# Reading the interface between a minibinder and an anti-sigma factor antagonist

The surface covered by this binder is mostly helical, with hydrophobic side chains lying among serines and positively charged residues. It belongs to an anti-sigma factor antagonist from Succinatimonas, and the 87-residue minibinder meets it with two helices.

Target sequence: MKITPENFEKYTILTVEGRVDATTAETFYTQTAEFLEKDNKPLLLDFSNLEYISSAGLRSVLKIAKNCQTKHLFFACFALQKPVADVFKFSGFNTIIKIFADKDSAIASLTC

Starting binder: MKKKKKRKLYRRRIEVYGLVINIEATEEVLENILDIIDLMKELYEENGWPEEEFRERVVRMVKFLAEQDERENGDGESRFRVRITLQ

Structure prediction before any mutation:
């Protein structure tokens, strides 16, 4: 699992690559939480290269969403691959987590 | 490093807003489910969502997470199961 940050003036994009499973979910959460604490800006997760997410990963996403809500910060995920999108759909997480088809859609939602 | 006893199944009974959730799972799955339920409770309470809506969403999410984790860590053994009832 690899996380690549892109820090823009009005938001942060974190690109998440590989797998978020029981062995990587804590690292995913702690690294993401560090960016939120440091920048205190809207957070977008680029899932275009995320191949797999487990229950531990979904828990981490939910923790991130809760942190953003507490800080009154916009949070969304975008560009989910089909297998991961199905996980969000069948778990019902797509009713709690904002999900966009692509980066442009997610960024546009910030400026509305 | 994780110990082999993590493959041991633990049982927990959770009562939340009229739901009774009985979990039989490895320790890691159980911890994940407990944390998710706590986080959802916080979110729903802060947003003032209806109790009925909370129950429906918790049931859907917990069932899916337990089934996904069973497929990841088990060989299809029935011992990685979640049973949910409404009081």
């Amino acid at each position: 699992m690899k996380i690549t940050p892109e820090n823009f003036e009005k938001y942060t994009i974190l690109t998440v690559e590989g797998r978020v499973d029981a062995t990587t979910a804590e690292t995913f959460y702690t690294q993401t939480a560090e960016f939120l604490e440091k920048d205190n800006k809207p957070l977008l997760l680029d899932f275009s290269n995320l191949e797999y997410i487990s229950s531990a990963g979904l828990r981490s996403v939910l923790k991130i969403a809760k942190n953003c809500q507490t800080k009154h910060l916009f949070f969304a995920c975008f560009a989910l691959q089909k297998p991961v999108a199905d996980v969000f759909k069948f778990s019902g997480f797509n009713t709690i987590i904002k999900i966009f088809a692509d980066k442009d859609s997610a960024i546009a939602s910030l400026t509305c | 490093m994780k110990k082999k006893k993590k493959r041991k199944l633990y049982r927990r009974r959770i009562e939340v807003y009229g739901l009774v959730i009985n979990i039989e799972a490895t320790e890691e799955v159980l911890e994940n489910i407990l944390d998710i339920i706590d986080l959802m409770k916080e979110l729903y309470e802060e947003n003032g969502w209806p109790e009925e809506e909370f129950r429906e969403r918790v049931v859907r999410m917990v069932k899916f997470l337990a089934e996904q984790d069973e497929r990841e860590n088990g060989d299809g053994e029935s011992r990685f199961r979640v049973r949910i009832t409404l009081q």

Every effect here comes from comparing predicted complexes, so structures and outcomes alike are computed, not measured. Mutations are always in the binder, and each variant is built on the running best and judged against it.

## The two helices and their margins

Problem: In helix 1, E28 only grazes target A22, and Y44 only grazes target I96. What do E28D and Y44V do?

Solution: The variant is expected to bind about as well as the start, which stays the running best. Neither new residue holds a steady contact, suggesting that those light touches contribute little.

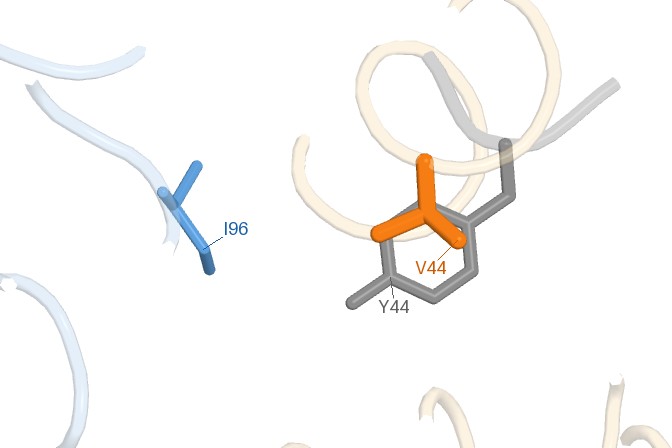
Y44V beside target I96, with the old side chain gray, the new one orange and the target blue. Here and below, any dashes link polar atoms that lie close in one sampled model; a bond that most other predictions lack is treated as absent in the text.

Problem: E46 brushes target Q69, F64 rests on target V87, F90 and S91, and Q68 hydrogen-bonds to the target backbone at I53 and S55. How do E46D, F64R and Q68W fare?

Solution: Predicted binding hardly moves, and the mutations are dropped. D46 forms a salt bridge with target K66, R64 keeps only F90, and W68 covers target Y52, I53, S54 and V87. Gains and losses may cancel.

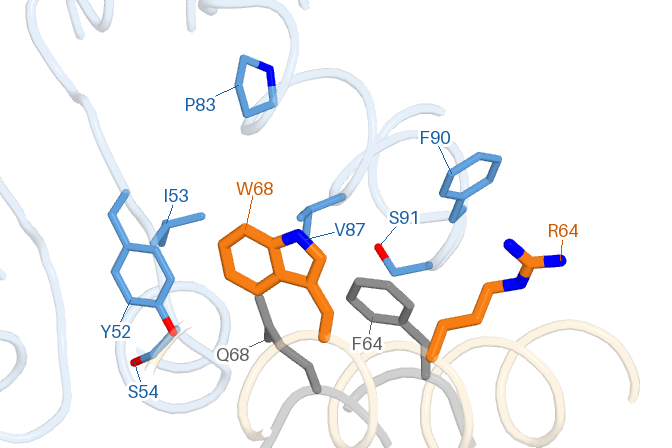
Q68W and F64R, with target residues including Y52, S54, V87 and F90.

Problem: I36 lies against target R59 and L62, while E28 skims target A22. What follows from E28R with I36M?

Solution: An equally strong binder is expected, so the start remains. M36 reaches target L58, R59 and F93, and R28 still skims A22. The longer reach of methionine brings no evident benefit in this combination.

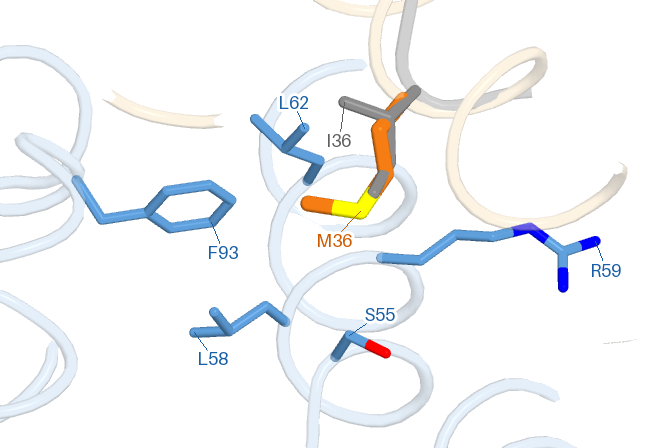
I36M among target S55, L58, R59, L62 and F93.

Problem: D35 forms a salt bridge with target R59, L39 touches target L62, K63 and K66, and M61 meets target F93. What about D35V, L39A and M61G?

Solution: This variant is expected to be a weaker binder and is set aside. Its placement on the target is too uncertain for contacts to be read. Losing a charge pair, shrinking two hydrophobic side chains and putting glycine in a helix could each contribute.

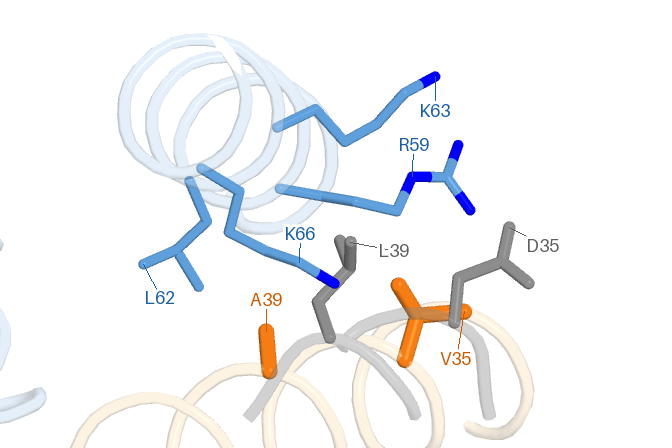
L39A and D35V, with target R59, L62, K63 and K66.

Problem: Binder E53, in helix 2, has no lasting contact with the target. What does E53A do?

Solution: It is expected to give a stronger binder and becomes the running best. A53 makes no steady contact either, though binder N47 gains a hydrogen bond to target Q69. The contacts offer no direct explanation; alanine's preference for helices may help.

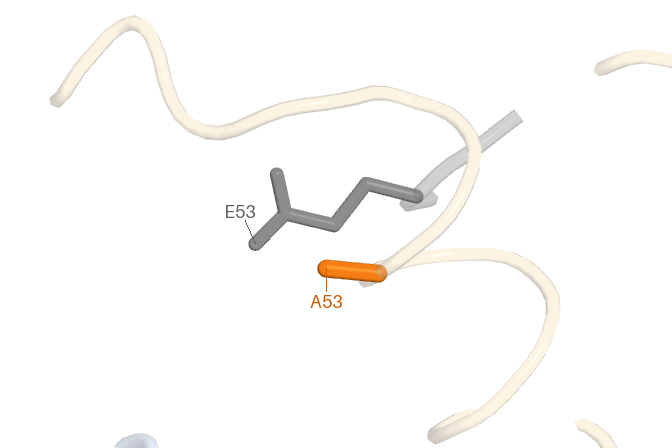
E53A, with no target residue near enough to be drawn.

## The hydrophobic centre and its rim

Problem: I36 now touches target R59, L62 and F93, and N47 bonds to target Q69. What happens with I36K and N47R?

Solution: A far weaker binder is expected, and neither mutation is kept. The binder shifts, leaving K36 against target V87 and R47 against target I96. Burying a charge at position 36 is plausibly costly, although N47R may share the blame.

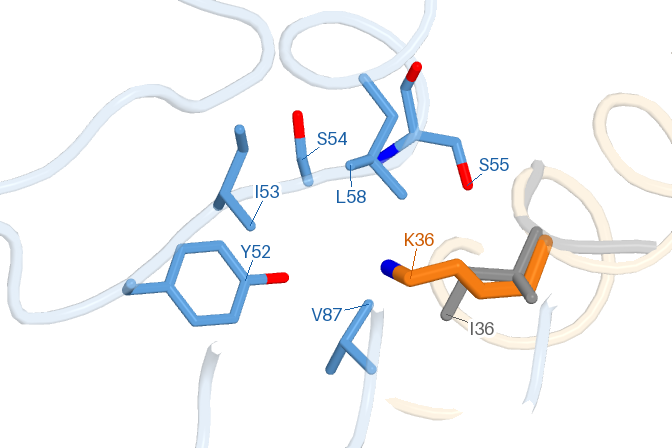
I36K, with the old binder laid onto the new pose near target Y52, S55, L58 and V87.

Problem: E42 leans on target K66, and R57 hydrogen-bonds to target T95. How do E42M and R57V compare?

Solution: Expected strength is essentially unchanged, as is the running best. M42 still meets K66, while V57 only brushes target S91, G92, T95 and I96. The arginine's hydrogen bond appears dispensable here.

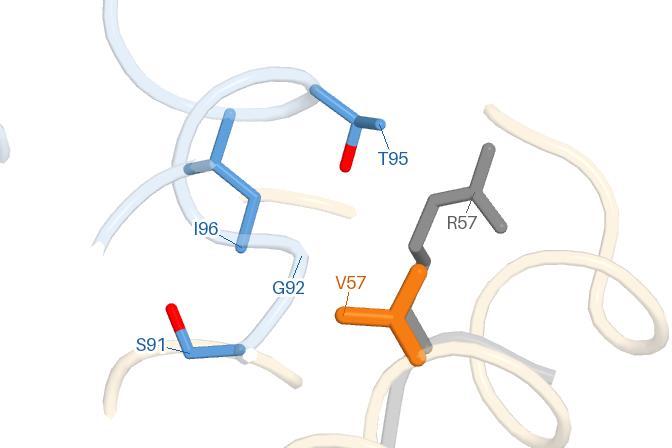
R57V beside target S91, G92, T95 and I96.

Problem: I36 contacts target R59, L62 and F93, M40 contacts target I96, and F80, on a binder strand, has no steady target partner. What comes of I36M, M40L and F80M?

Solution: The variant is expected to be a stronger binder, and all three mutations carry forward. M36 adds target L58 to its neighbours, L40 settles against L62, and M80 stays out of the interface. Since I36M made no difference alongside E28R, it may need these companions, or they may supply the gain themselves.

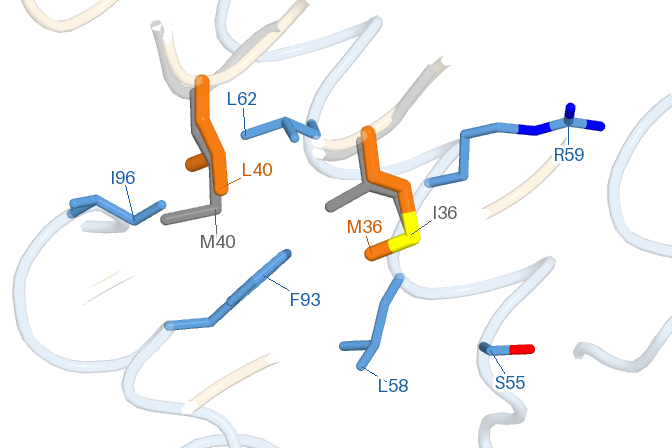
I36M and M40L, with target residues including L58, L62, F93 and I96.

Problem: W49, in the loop between the binder's helices, lies against target I96. What is the effect of W49M?

Solution: This one mutation is expected to make a much weaker binder, so tryptophan stays. M49 has no stable target contact, and the salt bridge from binder E46 to target K66 disappears, though E42 gains one. The broad ring probably both covers I96 and braces the loop.

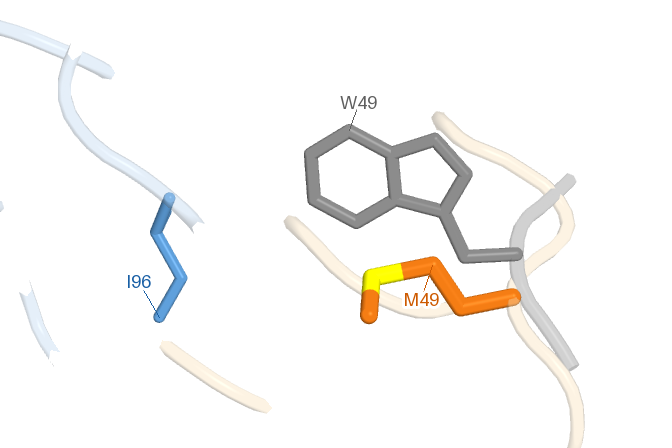
W49M beside target I96.

Problem: L65, in helix 2, touches target S55. Does L65M change anything?

Solution: The prediction is for a binder of similar strength, and leucine is retained. M65 touches the same serine, so either hydrophobic side chain seems adequate.

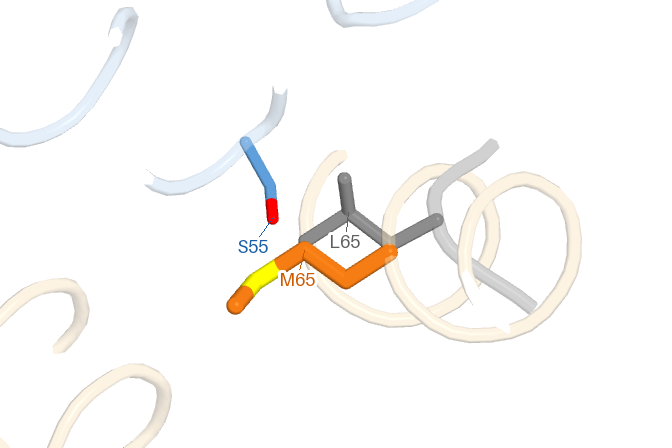
L65M beside target S55.

## Around target R59

Problem: N32 bonds to target S55 and touches target R59, D35 pairs with R59, and R57 bonds to target G92 and T95. What do N32D, D35I and R57W produce?

Solution: They are expected to produce a far weaker binder and are discarded. D32 takes over the salt bridge, I35 lies against R59 and target K63, and W57 touches G92 and T95 without hydrogen bonds. Because valine was tolerated at 57, suspicion falls on the relocated acid or on tryptophan's bulk.

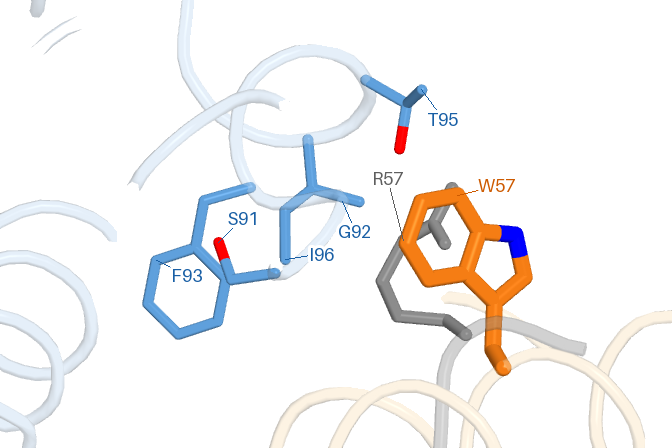
R57W, with target S91, G92, F93, T95 and I96.

Problem: M36 spans target L58, R59, L62 and F93, whereas Q68 now only skims target I53 and S55. Where do M36I and Q68W lead?

Solution: A weaker binder is expected, and the running best holds. I36 keeps only R59, while W68 spreads over target Y52, I53, S54 and V87. Tryptophan appeared at 68 earlier without net harm, so lost packing at 36 is the likelier cause.

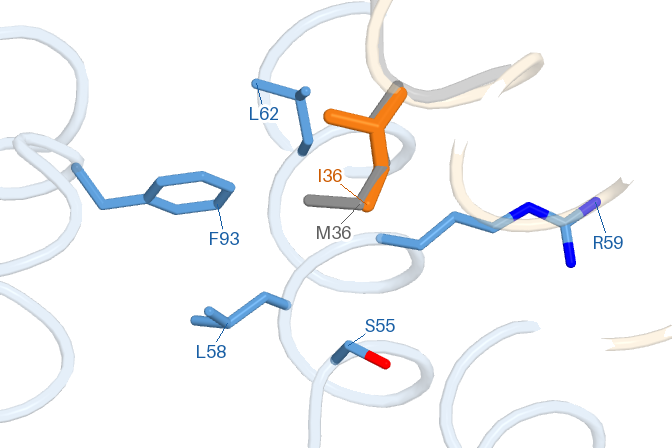
M36I among target S55, L58, R59, L62 and F93.

Problem: E28 grazes target A22, N32 bonds to target S55, and both N32 and D35 contact target R59. How about E28R, N32G and D35N?

Solution: This variant is expected to be a much weaker binder and goes no further. R28 has no steady partner, and G32 and N35 scarcely reach R59. Losing the salt bridge probably matters, and glycine may also loosen the helix.

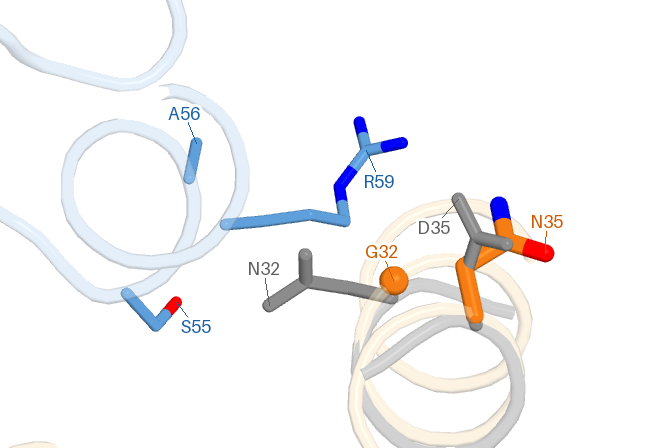
N32G and D35N, with target S55, A56 and R59.

Problem: N32 still hydrogen-bonds to target S55 and lies along target R59. What does N32M do on its own?

Solution: The result is expected to be a stronger binder, and it is the new running best. M32 fits against target S55, A56 and R59. Broader packing apparently outweighs an exposed hydrogen bond, for which water can compete.

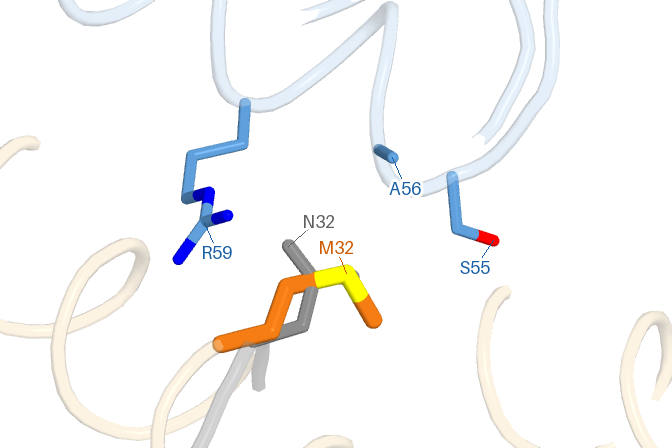
N32M beside target S55, A56 and R59.

## The flanks of the site

Problem: R60 bonds to the backbone of target K89 and rests on target S91 and G92. What follows from R60I?

Solution: Predicted strength stays level, and arginine remains. I60 makes only glancing contact with target F90, S91 and G92, which suggests that this hydrogen bond adds little.

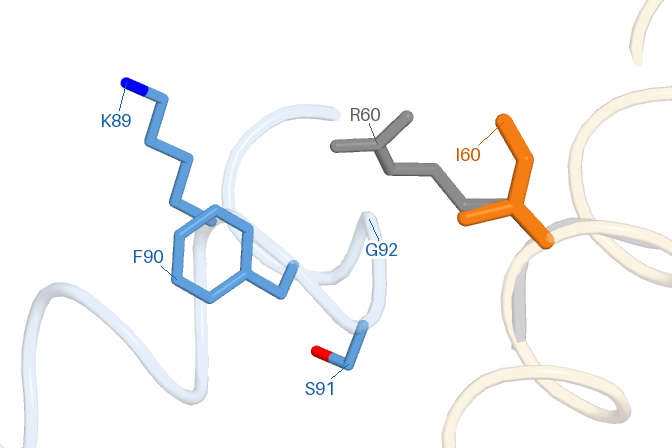
R60I near target K89, F90, S91 and G92.

Problem: L39 sits against target L62 and two target lysines, K63 and K66. How does L39D fare?

Solution: It is expected to be a weaker binder, so leucine is kept. D39 touches L62 and K66 but loses K63 and forms no salt bridge. This spot likely presents the lysines' hydrocarbon stems, which suit leucine better than a short acid.

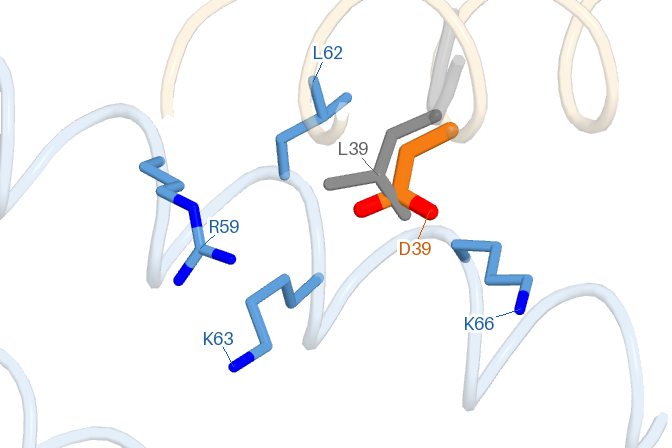
L39D among target R59, L62, K63 and K66.

Problem: L65 rests on target S55, which Q68 only just reaches. What happens with L65I and Q68E?

Solution: A stronger binder is expected, and both mutations are adopted. I65 hardly touches S55, but E68 lies against it and hydrogen-bonds to its backbone and side chain. A carboxylate is a good acceptor for both, which may explain the gain, though neither mutation is tested alone.

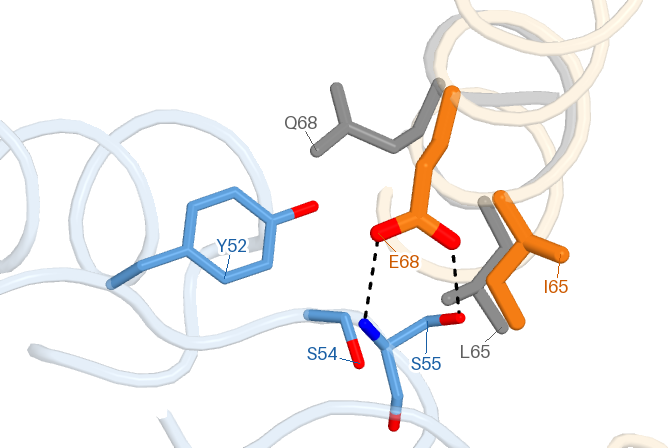
Q68E and L65I, with target Y52, S54 and S55.

## The whole interface

The best design overall carries N32M, I36M, M40L, E53A, L65I, Q68E and F80M, and is expected to be a far stronger binder than the start.

Final binder: MKKKKKRKLYRRRIEVYGLVINIEATEEVLEMILDMIDLLKELYEENGWPEEAFRERVVRMVKFIAEEDERENGDGESRMRVRITLQ

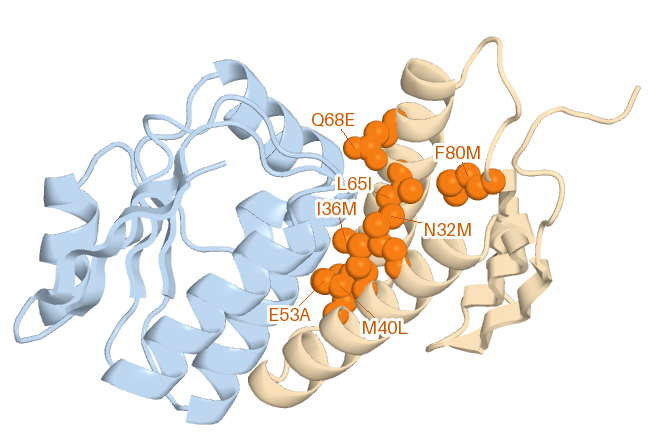
The final complex, with the target pale blue, the binder pale orange and side chains that differ from the start as orange spheres.

What does this target want? Along binder helix 1, the predictions favor hydrophobic side chains: methionine at 32 against target S55, A56 and R59, and leucine at 39 against target L62, K63 and K66. Methionine at 36, accompanied by L40 and M80, reaches target L58 and F93. Aspartate at 35 pairs with R59, and every variant replacing it is predicted to be weaker, although each also carries other mutations.

Elsewhere, the predictions favor tryptophan at binder position 49 over target I96, alanine at 53, and glutamate at 68, introduced with I65, to accept hydrogen bonds from target S55. The arginines at binder positions 57 and 60 appear more negotiable. The changes they discourage are charge at 39 and probably at 36, loss of the ring at 49, and combinations that remove the acid at 35.